Engineer: The target is a thiol-disulfide isomerase from Hyphomonadaceae: MRRQTLLSALIAPLFMIAACGGSDTPAETSAEAAYTPTPITHINEDFSPEDDPIADLAEAMELAQAEGKYILMDVGGEWCSWCHLIDAYIETNQPTHEAFACAFVVLKVNYSDENENEEFLSAYPERQGYPHFFVLDAQGELVASQGTGELEEGRGYNEEAMVSFANQYCESA

The starting nanobody, numbered sequentially along its chain, is: QVQLQESGGGLVQAGGSLRLSCAASGSISGIISMTWYRQAPGKQREWVATMSSSGRTYYASSVEGRFTLSRDNAKNTVYLQMNSLKPEDTAVYYCNLLMPLALYWGQGTQVTVSS

In silico complex, binder last:
């Protein structure tokens, strides 16, 4: 709900973003030059030991069906530095972001000392490390198990690998 | 080795009630959840309600307040009590069973709500 004012040097910070209705800024706008990321639907923002993955998966299936997408089940924890790194990469690397937005509703499942979610995660193959990606269809059936170490490059991620992974599940690509 | 059996479907007038059953048998150690879906003609299958192994229940917004899950653990059966039925609830209702390394589907039971 935060509004953004851009150019306020002095007491004239009321530059409308005249965005509404179309003209106060009738002033032409260069909005077409700016990149606006396609939103990625996230069931949860963080890995939380208190989240219930049964409830979260049910919501993910509903949204994935409504959006015509797969579910990316991201298994990890807040303790996990690579989990934060891949999240940041997906949000900031434009080709990766758009491929993930096309393909997925994203569901985080917590794995941590506080709650390993052992019963829920027993429905899926064992992970070799974290973060780990499972891909489900909109009916919740497992389609793929993807170790994220295979997507790494140096101390980050390989753009082509990330985009190719997501594009397998983007039906409009 | 796992068998799911839905029952309790039928024809009912709008405003009426039905109770569906989903009974699981066979090699069913470690049930994680039991879930109801429905599929109307010409539409994709949609989620209706889920019961976890701990007995917690979750409902789609379109049915919350009208449908209620309950269970009989001795029979490994989950019930879906459907009240205040609407013509829009007409569908084949399926249950599924989430298990270690597996997801099983039942054959479905028809619910028809006439106006």
């Amino acid at each position: 709900m935060r509004r953004q004012t851009l150019l306020s040097a002095l007491i004239a910070p009321l530059f409308m973003i005249a965005a509404c209705g179309g003209s106060d800024t009738p002033a032409e706008t260069s909005a077409e030059a700016a990149y606006t990321p396609t939103p990625i639907t996230h069931i949860n923002e963080d890995f939380s030991p208190e989240d219930d993955p049964i409830a979260d998966l049910a919501e993910a299936m509903e949204l994935a069906q409504a959006e015509g997408k797969y579910i990316l089940m991201d298994v990890g924890g807040e303790w996990c530095s690579w989990c934060h790194l891949i999240d940041a990469y997906i949000e900031t690397n434009q080709p990766t972001h758009e491929a993930f937005a096309c393909a997925f509703v994203v569901l985080k499942v917590n794995y941590s000392d506080e709650n390993e979610n052992e019963e829920f995660l027993s429905a899926y193959p064992e992970r070799q490390g974290y973060p780990h990606f499972f891909v489900l269809d909109a009916q919740g059936e497992l389609v793929a198990s993807q170790g994220t170490g295979e997507l790494e490059e140096g101390r980050g991620y390989n753009e082509e690998a990330m985009v190719s992974f997501a594009n397998q599940y983007c039906e409009s690509a | 080795q796992v068998q799911l059996q839905e029952s309790g479907g039928g024809l009912v007038q709008a405003g009426g009630s039905l109770r569906l059953s989903c009974a699981a048998s066979g090699s069913i150690s470690g049930i994680i959840s039991m879930t109801w879906y429905r599929q109307a003609p010409g539409k994709q299958r949609e989620w209706v309600a889920t019961m976890s192994s701990s007995g917690r229940t979750y409902y789609a917004s379109s049915v919350e307040g009208r449908f209620t899950l309950s269970r009989d653990n001795a029979k490994n059966t989950v019930y879906l009590q459907m009240n205040s039925l609407k013509p829009e609830d007409t569908a084949v209702y399926y249950c599924n069973l989430l298990m270690p390394l597996a997801l099983y589907w039942g054959q479905g039971t028809q619910v028809t709500v006439s106006s």

Analyst: All structures and changes in binding here are computed, from a model's assessment of each variant's interface, and none is measured.

Engineer: The first trial is M99Q, in the binder's CDR3. The methionine only grazes target A123. What happens?

Analyst: Predicted affinity decreases sharply, and the model finds no convincing pose. So faint a contact doesn't explain that, though methionine may help support the loop.

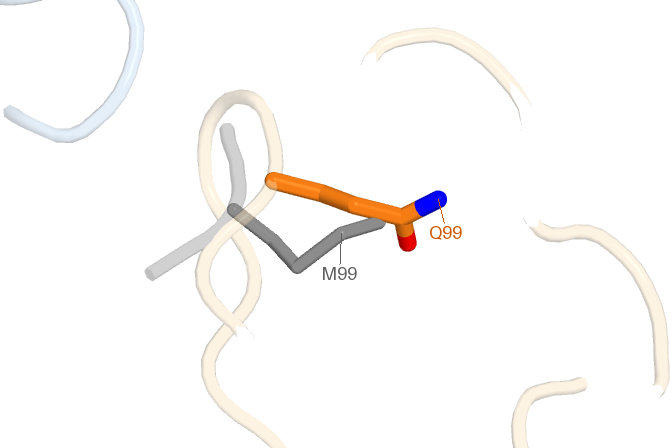
M99Q, with the old side chain gray and the new one orange; target residues, blue in these close-ups, are too distant to appear here. Each close-up shows one of several predicted models, with close polar atoms joined by dashes; the discussion ignores those that don't recur across predictions.

Engineer: What about I32V in CDR1? The isoleucine rests against target E119 and A123.

Analyst: It ranks far worse, with no reliable pose. Valine is just one carbon smaller, so the fit against this target helix may depend on isoleucine's full reach.

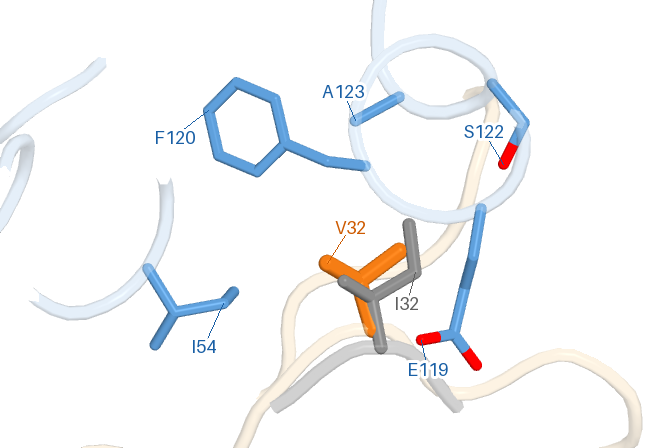
I32V, overlaid on the earlier pose, with target I54, E119, F120, S122 and A123.

Engineer: And L103M in CDR3, where the leucine lies against target E141?

Analyst: Predicted affinity increases greatly, making this the running best. Methionine covers target G140 as well as E141, and binder W105 gains packing against target Q139. Glycine leaves the backbone exposed, and a longer, flexible side chain probably settles over it more easily.

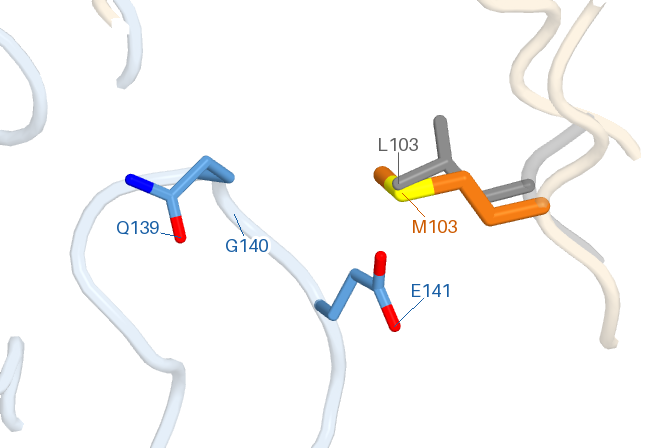
L103M beside target Q139, G140 and E141.

Engineer: Keeping L103M, what does M99A do to the methionine that brushes target A123?

Analyst: That ranks worse. Alanine still brushes A123, so the contacts offer no explanation. Since glutamine also falls short, both hydrophobic character and bulk may matter within the binder.

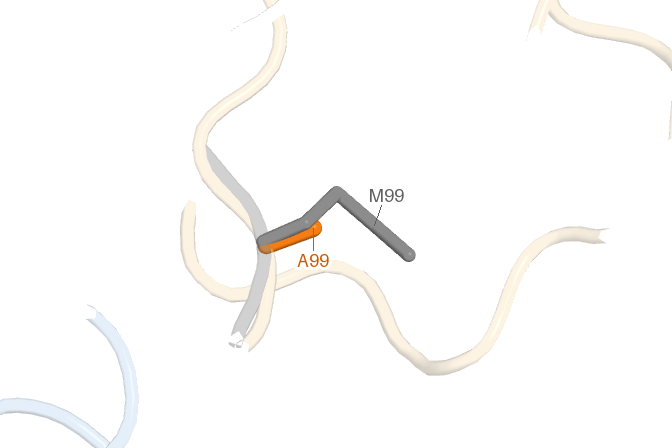
M99A, with no target residue near enough to draw.

Engineer: Next is L101I in CDR3. The leucine packs against target Y124, and its backbone hydrogen-bonds to the backbone of target S122.

Analyst: Predicted affinity is much lower, and the model cannot place the binder with confidence. Isoleucine branches closer to the main chain, which could disturb that backbone pairing.

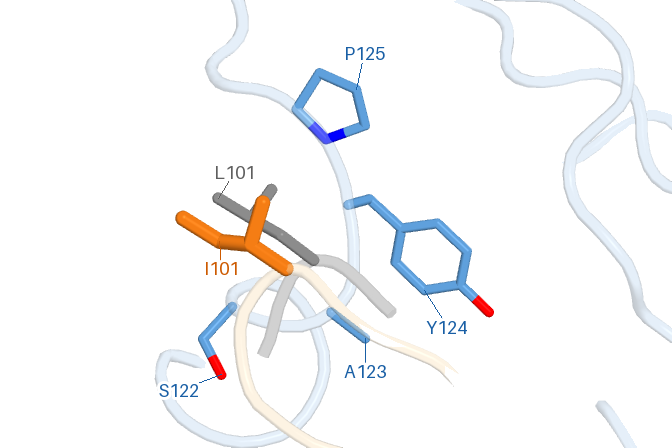
L101I with target S122, A123, Y124 and P125.

Engineer: Suppose that same leucine, next to target S122 and Y124, becomes aspartate, L101D?

Analyst: The variant ranks far below the running best and has no dependable pose. Aspartate branches like leucine, but it presumably swaps hydrophobic packing for a charge that is costly to bury.

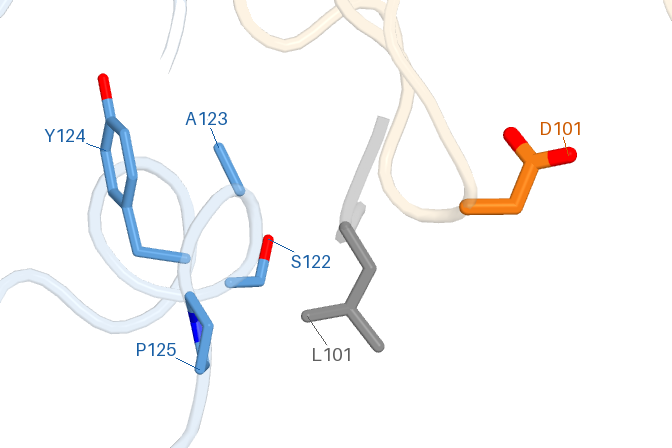
L101D, overlaid on the earlier pose, with target S122, A123, Y124 and P125.

Engineer: How does I32M fare, replacing the isoleucine against target E119 and A123?

Analyst: Predicted affinity decreases steeply, and no clear pose emerges. Neither a shorter nor a longer hydrophobic residue substitutes here, which suggests that isoleucine's particular shape matters.

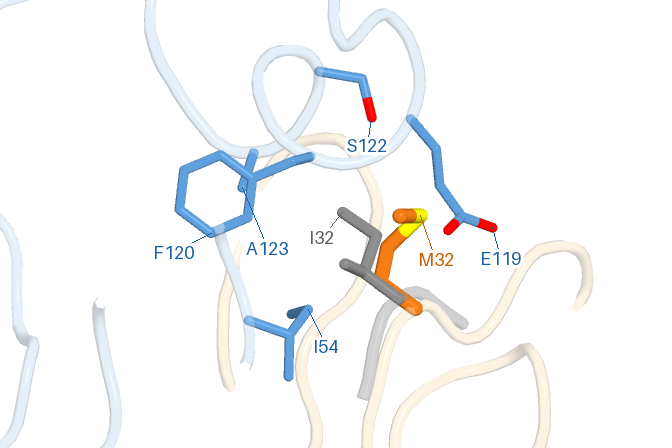
I32M, overlaid on the earlier pose, with target I54, E119, F120, S122 and A123.

Engineer: In CDR2, Y58 hydrogen-bonds to target D52 and sits against target I54 and A55. What about Y58N?

Analyst: It ranks much worse, leaving the pose uncertain. Asparagine can form hydrogen bonds, but it probably lacks the reach for D52 and has no ring to cover the helix.

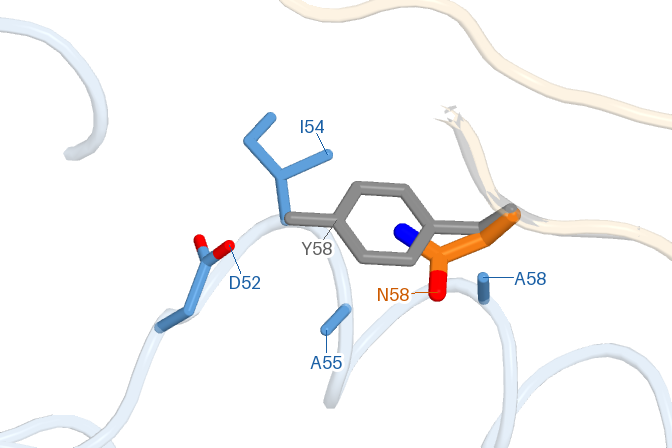
Y58N, overlaid on the earlier pose, with target D52, I54, A55 and A58.

Engineer: Also in CDR2, S53 hydrogen-bonds to target E119. What comes of S53K?

Analyst: Predicted affinity is far lower, without a trustworthy pose. Lysine complements glutamate in charge, but it may be too long for a spot where a small hydroxyl already reaches its partner.

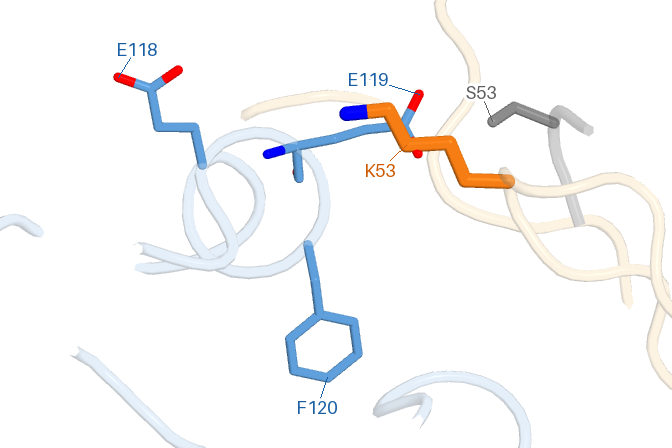
S53K, overlaid on the earlier pose, with target E118, E119 and F120.

Engineer: And I31L in CDR1, where the isoleucine makes only glancing contact with target E119?

Analyst: The ranking is far worse, and the model settles on no firm pose. The contacts don't account for it, though the altered branching might reshape CDR1 and shift neighbouring I32.

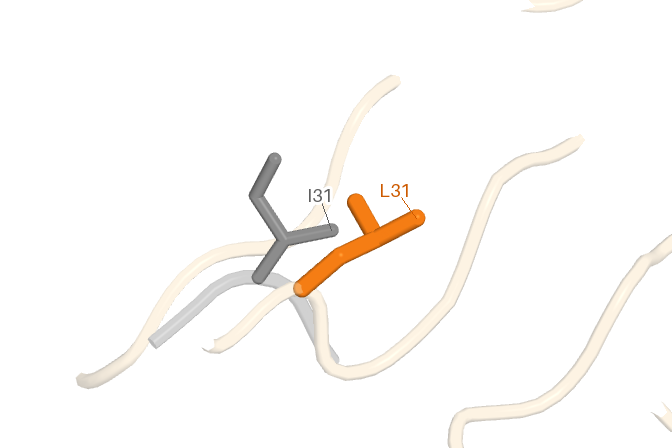
I31L, overlaid on the earlier pose, with no target residue near enough to draw.

Engineer: Now take M103F. The methionine lies across target G140 and E141.

Analyst: Predicted affinity increases by a wide margin, and this becomes the running best. Phenylalanine touches the same residues. Binder L101 gains packing against target P125, while binder W105 loses its packing against E141. A flat, rigid ring likely covers the glycine surface well and may help seat the rest of CDR3.

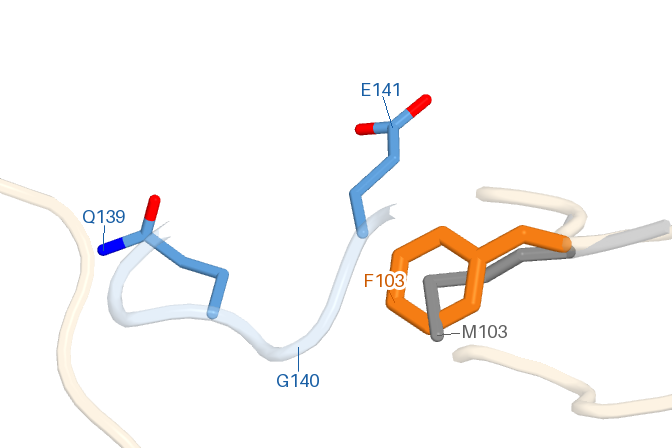
M103F beside target Q139, G140 and E141.

Engineer: With F103 carried forward, what does Y58N do? It again replaces the tyrosine that meets target D52, I54 and A55.

Analyst: Once more it ranks far worse, with no credible pose. The gain in CDR3 apparently cannot make up for losing this tyrosine.

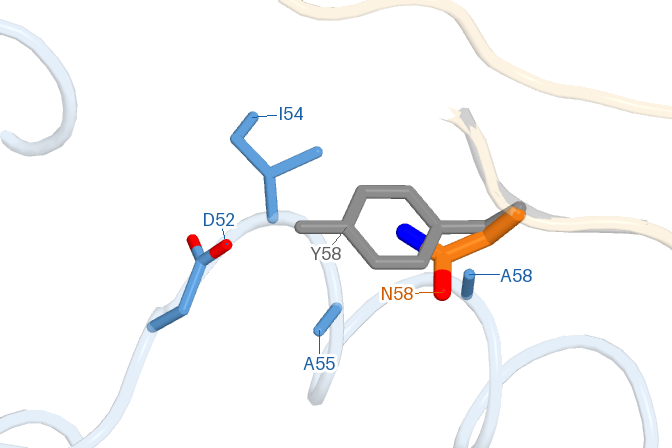
Y58N, overlaid on the earlier pose, with target D52, I54, A55 and A58.

Engineer: And Y58S, putting serine in place of that tyrosine's ring against target I54 and A55 and its hydroxyl at target D52?

Analyst: Predicted affinity decreases heavily, and the placement is again unresolved. Serine keeps a hydroxyl, but it probably takes the ring to hold that group in position and supply the packing.

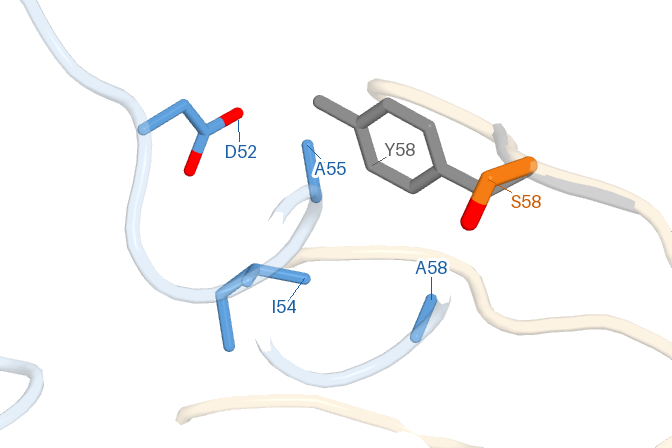
Y58S, overlaid on the earlier pose, with target D52, I54, A55 and A58.

Engineer: Binder S52, in CDR2, nestles against target I54. How does S52I compare?

Analyst: Its predicted affinity is much lower, and no convincing pose is found. Pairing two isoleucines sounds attractive, but serine already makes contact, so the extra bulk may crowd the site.

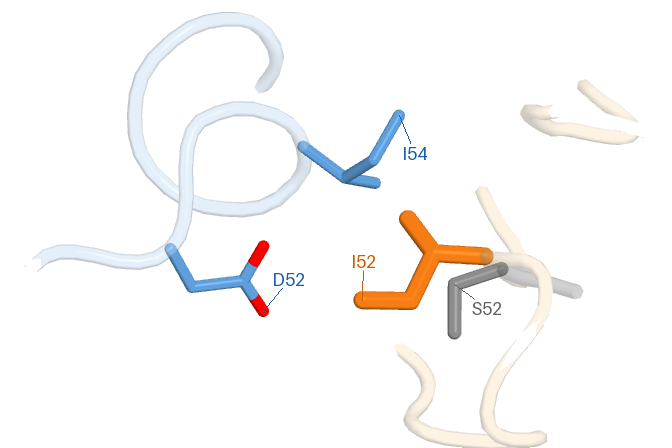
S52I, overlaid on the earlier pose, with target D52 and I54.

Engineer: What about F103N, replacing the ring that lies over target G140 and E141?

Analyst: It ranks far worse than the running best. Asparagine hydrogen-bonds to E141 but gives up the ring's packing. Binder W105 regains its packing against E141, and binder L101 loses target P125. The new bond seemingly doesn't repay the lost hydrophobic cover.

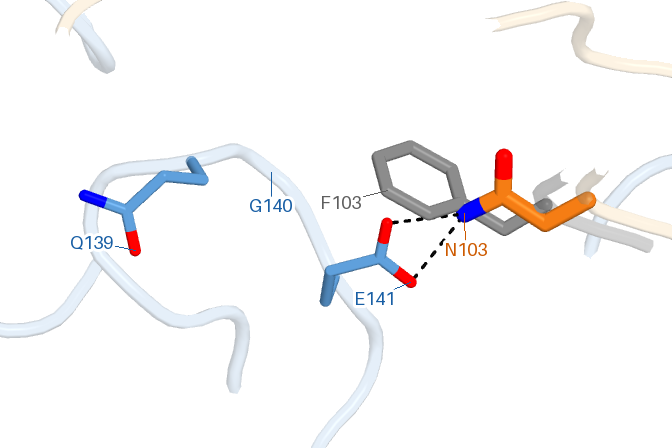
F103N beside target Q139, G140 and E141.

Engineer: Which design is best overall?

Analyst: The one carrying L103F, reached by way of methionine. That single replacement ranks far better than the start, and the predicted interface is confident. Its sequence is: QVQLQESGGGLVQAGGSLRLSCAASGSISGIISMTWYRQAPGKQREWVATMSSSGRTYYASSVEGRFTLSRDNAKNTVYLQMNSLKPEDTAVYYCNLLMPLAFYWGQGTQVTVSS

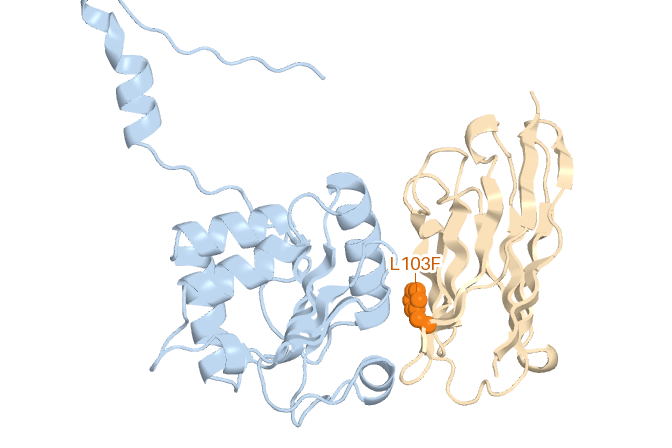
The final complex, with the target pale blue, the binder pale orange and the L103F side chain as orange spheres.

Engineer: So what does this target want from a binder?

Analyst: The predictions favor a large hydrophobic side chain at binder position 103, over target G140 and E141, with phenylalanine the best of those tried. They favor leucine at 101, packing against target Y124 and P125 while its backbone pairs with target S122 and A123. Binder I32 suits target E119 and A123, and Y58 offers both a ring for target I54 and A55 and a hydroxyl for target D52. Small serines suit binder positions 52 and 53, facing target I54 and E119 respectively.

The framework also takes part in the modelled interface, although no trial varies it. Binder Y37, R45 and W105 meet target Q139, and W105 hydrogen-bonds to target E141. Binder W47 rests on target A58, M61 and E62, and binder S61 hydrogen-bonds to E62.

The predictions argue against bulk at binder positions 52 and 53, small polar residues at 58 and 103, and a negative charge at 101. Even conservative replacements at 31, 32 and 101 lower predicted affinity, and I31 and M99 appear worth keeping despite how little of the target they touch.